# Shaping a minibinder to the edge of a pentapeptide repeat protein

An exposed β-strand edge poses a double chemical problem: a partner has to line up with its backbone hydrogen-bonding groups while also accommodating its side chains. Here those side chains range from greasy leucines and a phenylalanine to long, positively charged arginines. The target is a pentapeptide repeat-containing protein from Deinococcus, possibly a single domain of it, and the binder has 80 residues.

Target sequence: MSGARLEDAALERVQFTDCRLLGLQAAHARLRHVALTRVPAPLSVWVKADAVHLRLDDCDLTEAVFMDADLPGLILRACRLPRTDLRGARLAGADLRSSDLRGLRVTPRELEGVTVDATQLPDLAHLLGVRVGESLPDPDALP

Starting binder: MKPIHLSDSGSIISWLKEGEEFEIEFDDGAVVTVSEDSDDSEKEYENNGYHVIVDSEPDEDDPDYMRARITIENLDDDDD

Computed backbone of the complex, before any changes:
Amino acid sequence: MSGARLEDAALERVQFTDCRLLGLQAAHARLRHVALTRVPAPLSVWVKADAVHLRLDDCDLTEAVFMDADLPGLILRACRLPRTDLRGARLAGADLRSSDLRGLRVTPRELEGVTVDATQLPDLAHLLGVRVGESLPDPDALP
Amino acid sequence: MKPIHLSDSGSIISWLKEGEEFEIEFDDGAVVTVSEDSDDSEKEYENNGYHVIVDSEPDEDDPDYMRARITIENLDDDDD
């Protein structure tokens, strides 16, 4: 698969659906109201991208890199993020609910103000140095 | 606006108003360009193993925009 290129591209109100963007080069891309749906984009590079209201739905971002990207309002729905690197990204107002956060490379700094749901918190516990065990049976909940 | 480069299948919708273009370059240098003043038409290209269809129509919600749908099909795909 050759790499798709969006380097330095400026896109406004564009929707990509079922586009295979493996190895996508998106450094310095300027995106406004762009949506990707069912897009495999492993190994994609978004370094210093400037994207407002970027939405990714059911996308594979395995090993994607977002160093220094400015991503206000980022929405990741049903995405897979193993070894996806968000360190150094600005995620103001981002919403990651429903995505698989296992193996996400991030620090608490990038997650400040980011929305997740309760089912995702065990996948982030290691950032605080904690381990997540299975729930113990609650004898009061059984008749 | 710099063209984007694509080398595989997919579907793209771009909303274009006056003066805007959406341009895709493929691996062999073939270029598909869509602008706000494109007619409601289908265009087919066979380049580098791809079939590309462009459909354009006025946007239902905002008459200042043309909604261009670009469909890219990989002709070498085994999953026919």

Every structure and binding outcome below comes from computation, not from experiment. All swaps are in the binder, and each variant is compared with the parent sequence, the best design up to that point.

## p.Asp59Met

The binder's loop residue Asp59 forms a salt bridge with target Arg13. The p.Asp59Met variant is expected to bind about as well as the parent sequence, which stays in place. Methionine makes no lasting contact, but binder Glu20 now pairs with Arg13, which may compensate.

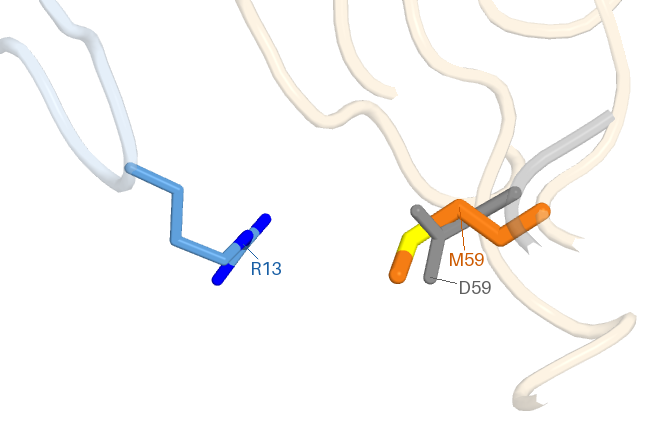
Close-up of p.Asp59Met and target Arg13, with the old side chain in gray, the new one in orange and target residues in blue. Dashes in these pictures mark polar contacts in a single prediction; the text counts only contacts that most of the models share.

## p.Asp8Glu + p.Ser9Leu + p.Ile12Gln

Binder Asp8 forms a salt bridge with target Arg20, Ser9 pairs with that arginine's backbone, and Ile12 rests against target Phe16. This variant is predicted to bind far less tightly than the parent sequence and is dropped. No reliable binding arrangement emerges. A polar glutamine facing phenylalanine is one suspect, though the loop swaps could also be responsible.

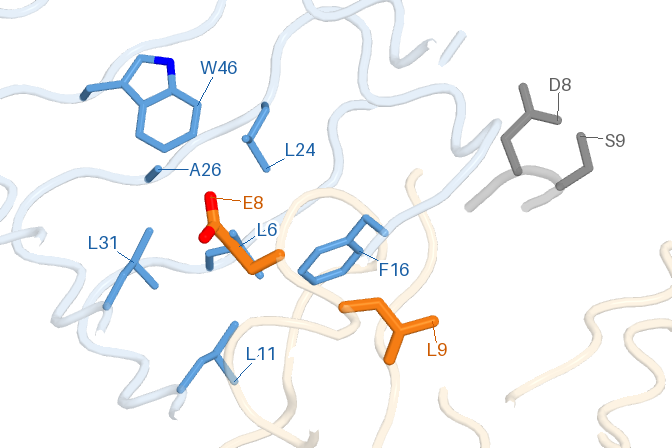
Close-up of p.Ser9Leu and p.Asp8Glu, overlaid on the earlier pose, with target residues including Leu6, Leu11 and Phe16.

## p.Leu6Ala

Leu6, in the binder's first strand, only grazes target Ala4 and Leu21. The modelled binding of p.Leu6Ala is judged worse, so leucine stays. The binder shifts: its Ile4 leaves target Leu6 and Phe16, and its His5 loses backbone pairing with target Arg5. The leucine probably holds this strand in position despite making little contact itself.

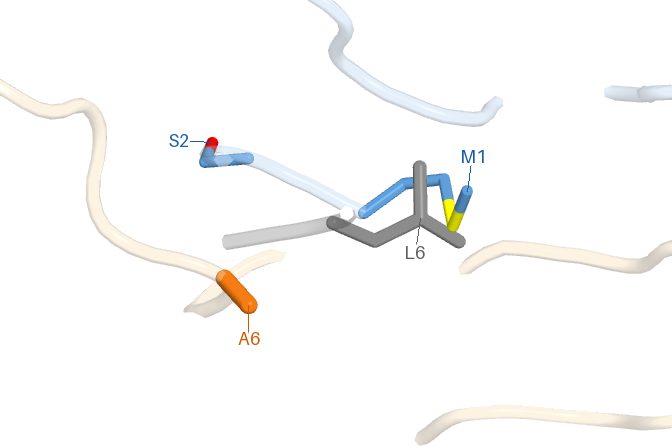
Close-up of p.Leu6Ala with target Met1 and Ser2, the old binder overlaid on the new pose.

## p.Ser11Lys + p.Ile13Thr

In the binder's second strand, Ser11 and Ile13 make backbone hydrogen bonds to target Thr17 and Gln15, respectively. In silico, these swaps should raise affinity, and the variant becomes the parent sequence. Both bonds persist, while binder Trp15, Glu20 and Tyr65 gain contacts with target Arg13. Lysine and threonine may suit this polar side of the strand pair, but their contributions cannot be separated.

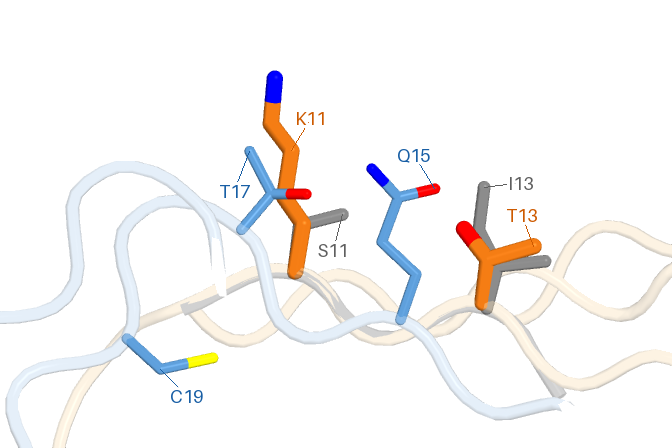
Close-up of p.Ser11Lys and p.Ile13Thr with target Gln15, Thr17 and Cys19.

## p.Ile4Val + p.Ser7Pro

Binder Ile4 nestles against target Leu6, Leu11 and Phe16, while loop residue Ser7 brushes target Ser2, Gly3 and Ala4. With these swaps, predicted binding weakens, and neither is kept. The shorter valine no longer reaches Phe16, although binder Leu6 now does. Proline meets Gly3 and Ala4, but binder Ser9 loses its backbone bond to target Arg20. Reduced hydrophobic reach or a stiffer loop could each explain the decline.

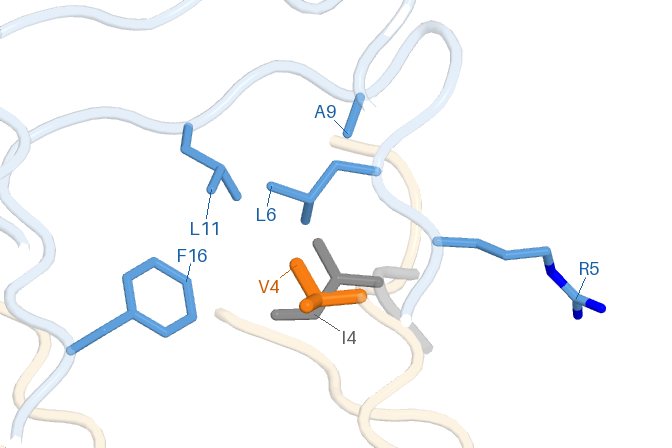
Close-up of p.Ile4Val with target residues including Leu6, Leu11 and Phe16.

## p.Leu6Lys + p.Asp8Asn + p.Asp27Glu

Binder Leu6 lightly touches target Ala4 and Leu21, Asp8 pairs with target Arg20, and Asp27 has no consistent contact. The computed outcome is a steep decline in binding, and the variant is discarded. Neutral Asn8 hydrogen-bonds to the Arg20 backbone but cannot form the salt bridge. Binder Ile4 and His5 also lose contacts, much as with p.Leu6Ala, suggesting that removing the leucine again unsettles the first strand.

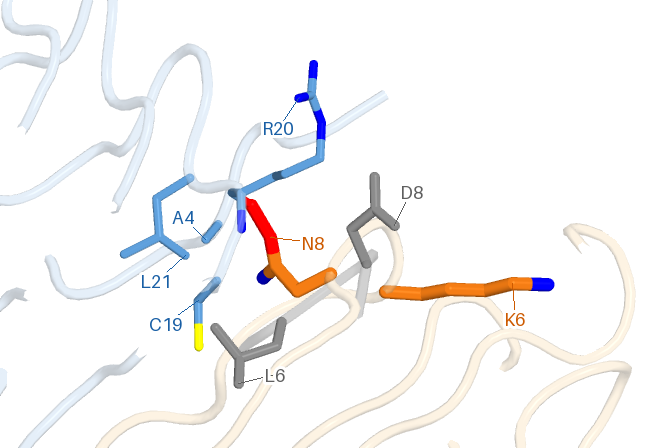
Close-up of p.Asp8Asn and p.Leu6Lys with target Ala4, Cys19, Arg20 and Leu21.

## p.Ser9Val

Binder Ser9 holds target Arg20 through a backbone hydrogen bond. The p.Ser9Val variant is predicted to bind more avidly and takes over as the parent sequence. Valine keeps the bond and also leans against Arg20, while binder Ile12 gains contact with target Cys19. A compact hydrophobic side chain plausibly suits the hydrocarbon stem of the arginine.

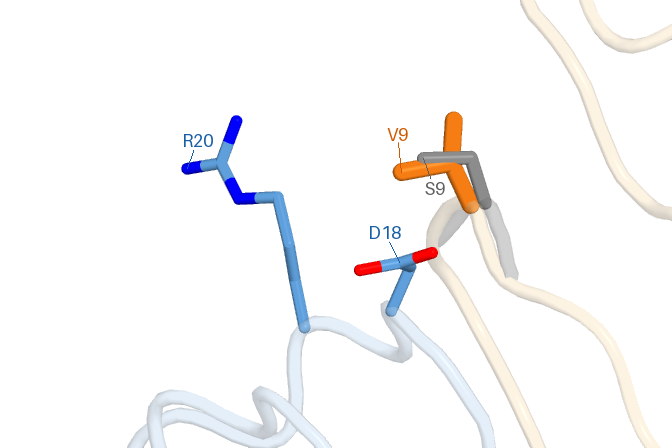
Close-up of p.Ser9Val with target Asp18 and Arg20.

## p.Ser7Tyr + p.Asp8Gly + p.Lys11Leu

Binder Ser7 skims the target's N-terminal loop, Asp8 pairs with target Arg20, and Lys11 lies against target Thr17, bonding to its backbone. This variant is expected to bind much less tightly and is set aside. Tyr7 meets target Ser2 and Leu11 preserves the Thr17 contacts, but Gly8 loses Arg20, and binder Val9 stops packing against it. The missing salt bridge and a floppier loop are plausible causes.

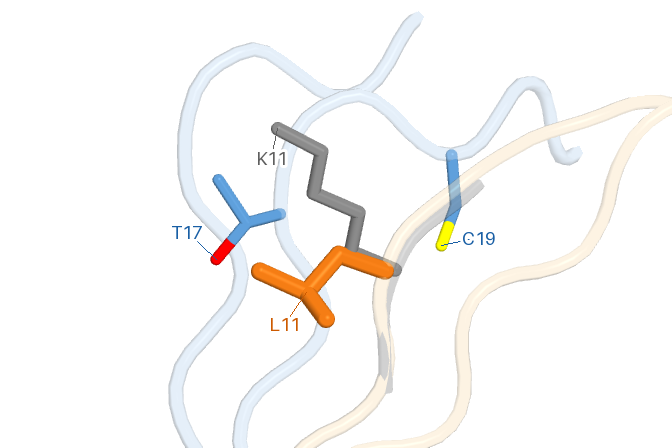
Close-up of p.Lys11Leu with target Thr17 and Cys19.

## p.His5Trp + p.Ser7Phe + p.Tyr65Gln

Binder His5 hydrogen-bonds to and lies along target Arg5, Ser7 sits at the rim of the site, and Tyr65 contacts target Arg13. Modelled binding is judged far worse, so the parent sequence stands. The variant finds no dependable placement. The large new rings may crowd the target's N-terminal loop, or Arg13 may miss its aromatic partner.

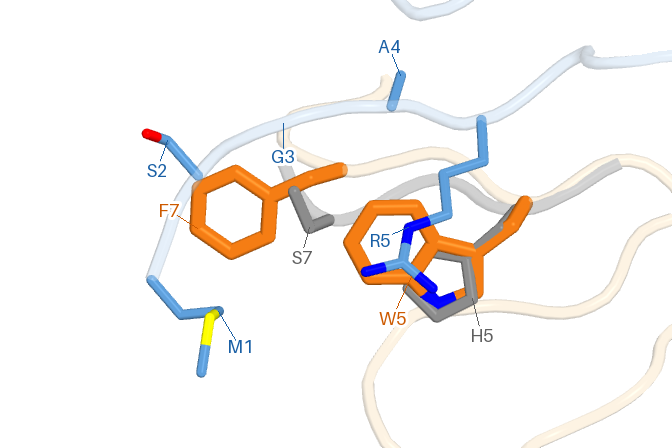
Close-up of p.His5Trp and p.Ser7Phe with target Met1 through Arg5.

## p.Lys2Gln + p.Pro3His + p.His5Tyr

In the binder's first strand, Lys2 hydrogen-bonds to the backbone of target Glu7, Pro3 has no persistent contact, and His5 engages target Arg5. In silico, the combination should raise affinity, and it becomes the parent sequence.

Gln2 rests on target Leu11 and bonds to the backbone of target Glu12, while His3 just reaches target Ala9. Tyr5 keeps the backbone pairing and packing with Arg5. Binder Leu6 settles against target Ala4, though Ile12 loses target Cys19. The strand may be better seated overall, but no single swap can take the credit.

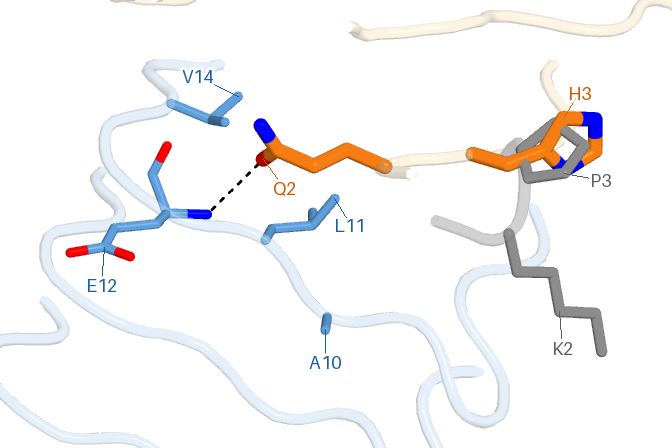
Close-up of p.Lys2Gln and p.Pro3His with target Ala10, Leu11, Glu12 and Val14, the old binder overlaid on the new pose.

## p.Gly10Asn + p.Phe22Trp

Binder Gly10 lies close to target Thr17, Asp18 and Cys19, and Phe22, in the third strand, covers target Leu11 and Val14. With these swaps, predicted binding weakens sharply, and neither is retained. No credible complex forms in the model. Both swaps add bulk, which either position may lack room for.

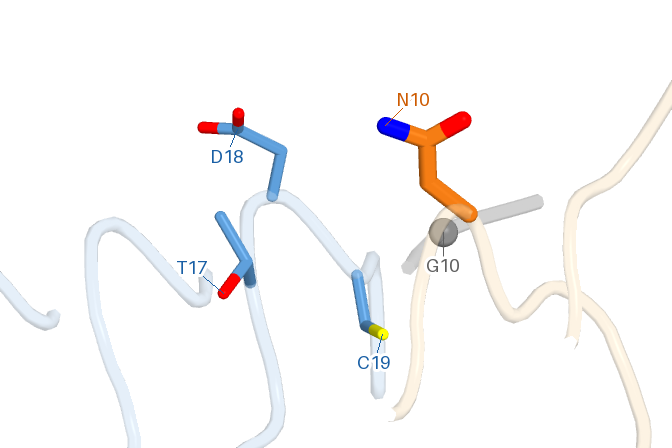
Close-up of p.Gly10Asn with target Thr17, Asp18 and Cys19.

## p.Ile4Tyr + p.Thr13Tyr + p.Glu20Asp

Binder Ile4 contacts target Leu6, Leu11 and Phe16, Thr13 pairs with the backbone of target Gln15, and Glu20 forms a salt bridge with target Arg13. The computed outcome is a large decline in binding, leaving the parent sequence unchanged. Tyr13 adds packing against Gln15, but Tyr4 keeps only Leu6 and Asp20 loses Arg13. Tyrosine probably fits the hydrophobic patch poorly, and aspartate may be too short to reach the arginine.

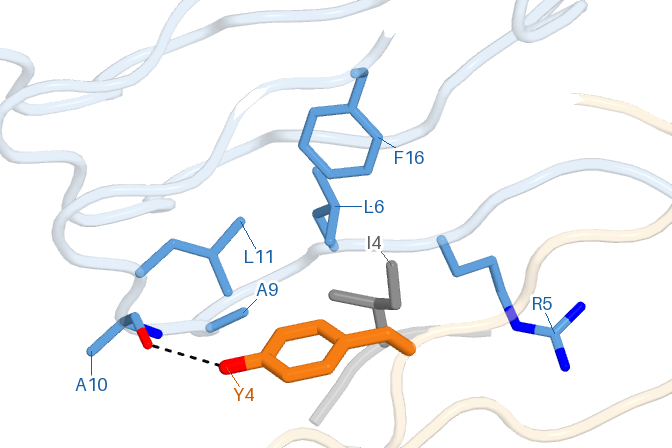
Close-up of p.Ile4Tyr with target residues including Leu6, Leu11 and Phe16.

## p.Ile4Tyr + p.Tyr5Val + p.Ile12Val

Binder Ile4 and Ile12 both touch target Phe16, and Tyr5 runs alongside target Arg5. This variant is expected to bind far less avidly and is not carried forward. Its position on the target is unresolved. Altering both isoleucines may spoil the fit around Phe16, while Val5 offers Arg5 less surface.

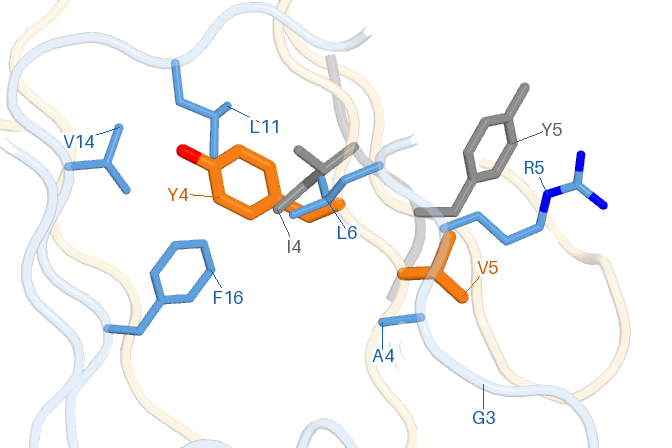
Close-up of p.Ile4Tyr and p.Tyr5Val with target residues including Arg5, Leu6, Leu11 and Phe16.

## p.Lys17Phe

The binder's loop residue Lys17 makes only glancing contact with target Arg13. Taken alone, p.Lys17Phe is predicted to bind much less tightly, so lysine stays. The model yields no trustworthy complex, and the original contact is too slight to explain why.

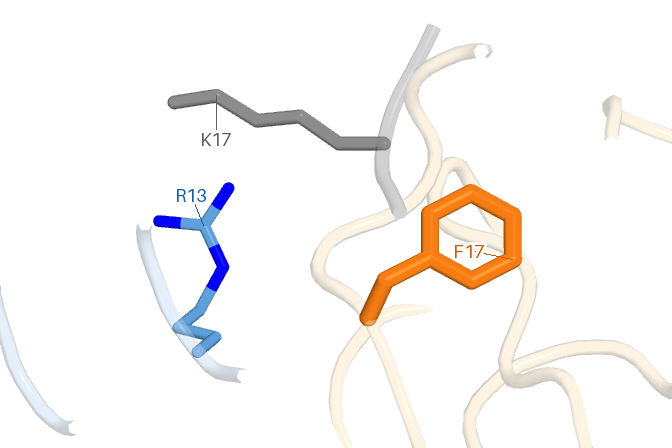
Close-up of p.Lys17Phe with target Arg13, the variant overlaid on the earlier pose.

## p.Ile12Leu + p.Tyr65His

Binder Ile12 sits against target Phe16, and Tyr65 against target Arg13. Modelled binding is judged far worse, and both swaps are rejected. No well-defined binding mode remains. Leucine is as greasy as isoleucine but branches differently and favors strands less, while histidine offers a smaller ring; either could matter.

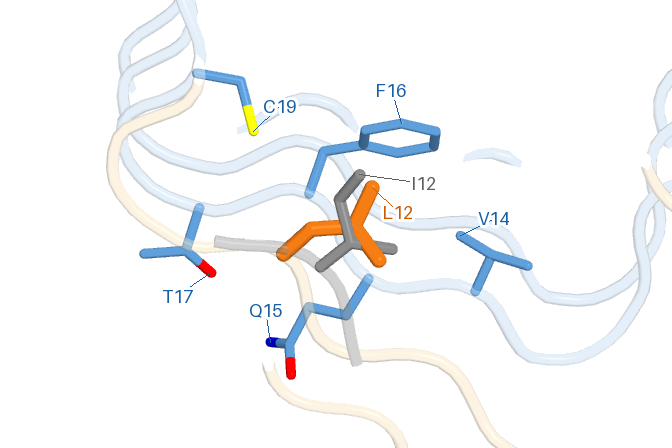
Close-up of p.Ile12Leu with target residues including Val14, Phe16 and Cys19.

## p.Gly10Leu

Gly10 begins the binder's second strand, barely brushing target Thr17, Asp18 and Cys19. In silico, p.Gly10Leu should greatly lower affinity, so glycine remains. Leucine presses against Asp18, and binder Val9 loses its backbone bond to target Arg20. Glycine probably permits a close approach or backbone shape that larger residues prevent, which also fits the earlier variant containing p.Gly10Asn.

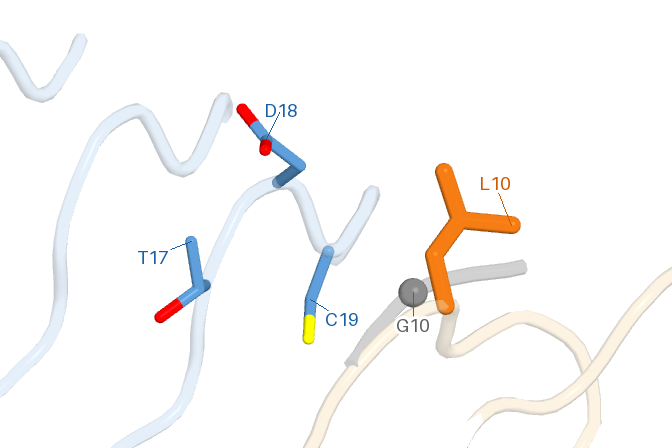
Close-up of p.Gly10Leu with target Thr17, Asp18 and Cys19.

## p.Lys11Met + p.Ile12Glu + p.Ser14Asp

Along the binder's second strand, Lys11 engages target Thr17, Ile12 meets target Phe16, and Ser14 grazes target Arg13 and Val14. With these swaps, predicted binding weakens drastically, and the parent sequence is kept. The variant has no convincing docked position. Placing carboxylates beside hydrophobic Phe16 and Val14 is probably costly.

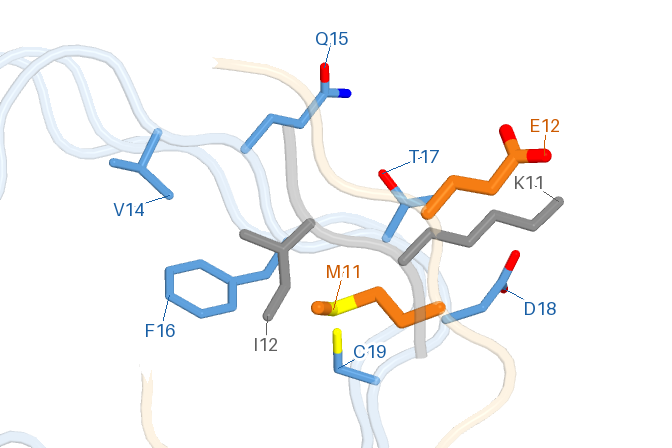
Close-up of p.Lys11Met and p.Ile12Glu with target Val14 through Cys19, the variant overlaid on the earlier pose.

## p.Asp8Gln + p.Phe22Tyr

Binder Asp8 pairs with target Arg20, and Phe22 lies over target Leu11 and Val14. The computed outcome is a severe decline in binding, and the variant is dropped. It cannot be placed reliably on the target. Glutamine removes the charge that complements Arg20, and tyrosine may push a hydroxyl into a nonpolar contact.

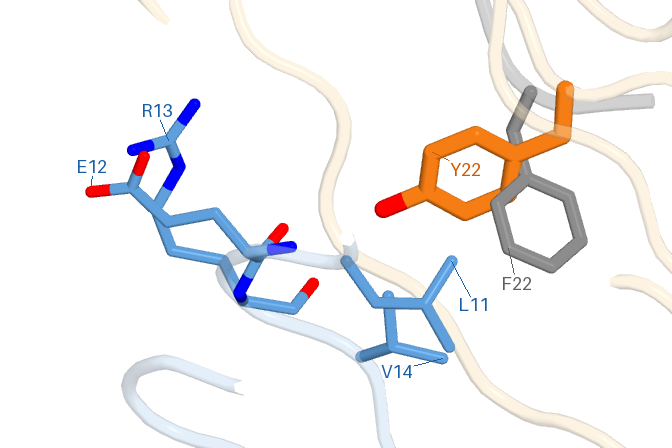
Close-up of p.Phe22Tyr with target Leu11 through Val14, the variant overlaid on the earlier pose.

## p.Asp8Leu + p.Lys11Arg + p.Ile12Thr

Binder Asp8, Lys11 and Ile12 contact target Arg20, Thr17 and Phe16, respectively. This variant is predicted to bind far less avidly, so the parent sequence is retained. Its binding geometry is uncertain. Losing the charge at position 8 and making position 12 polar look more disruptive than exchanging lysine for arginine, though the effects are not separated.

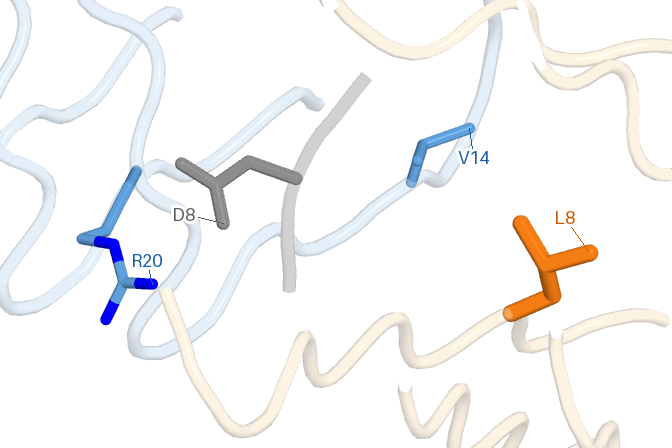
Close-up of p.Asp8Leu with target Val14 and Arg20, the variant overlaid on the earlier pose.

## What this target wants from a binder

The best design carries p.Lys2Gln + p.Pro3His + p.His5Tyr + p.Ser9Val + p.Ser11Lys + p.Ile13Thr. It is predicted to bind far better than the starting binder, with a confidently modelled interface.

Final binder: MQHIYLSDVGKITSWLKEGEEFEIEFDDGAVVTVSEDSDDSEKEYENNGYHVIVDSEPDEDDPDYMRARITIENLDDDDD

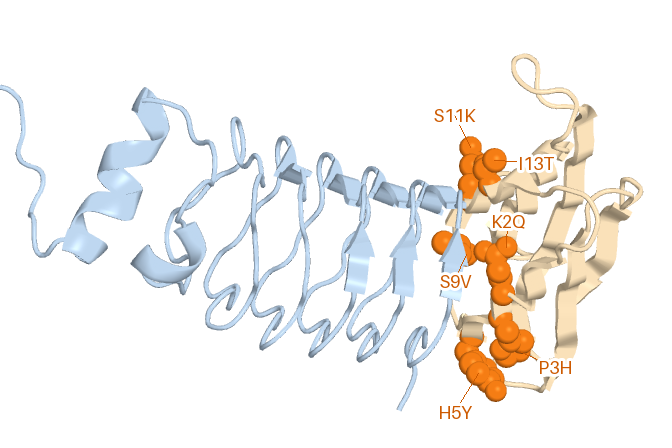
The whole final complex, with the target in pale blue, the binder in pale orange and the side chains that differ from the start as orange spheres.

The predictions favor intact backbone pairing, with binder positions 5, 9, 11, 13 and 15 bonded to target Arg5, Arg20, Thr17, Gln15 and Arg13, respectively. Lysine and threonine together suit positions 11 and 13. Binder Leu6 appears to steady the first strand, and Gly10 to leave room for the pairing at Arg20.

They also favor closely fitted nonpolar side chains on the target's Leu6, Leu11, Val14 and Phe16, supplied by binder Ile4, Ile12 and Phe22. Every variant altering one of these three fares worse in the models, even with conservative swaps, although each also carries other changes.

The target's arginines are best met with packing surface, joined in two places by negative charge: binder Asp8 and Val9 at Arg20, binder Glu20, Trp15 and Tyr65 at Arg13, and binder Tyr5 at Arg5. Binder Gln2 extends the interface to target Leu11 and Glu12, whereas the salt bridge from Asp59 appears dispensable.

The clearest things to avoid, on the evidence of single swaps, are alanine at binder position 6, leucine at 10 and phenylalanine at 17. The combined variants also argue against replacing Asp8 or putting polar groups against the target's hydrophobic patch.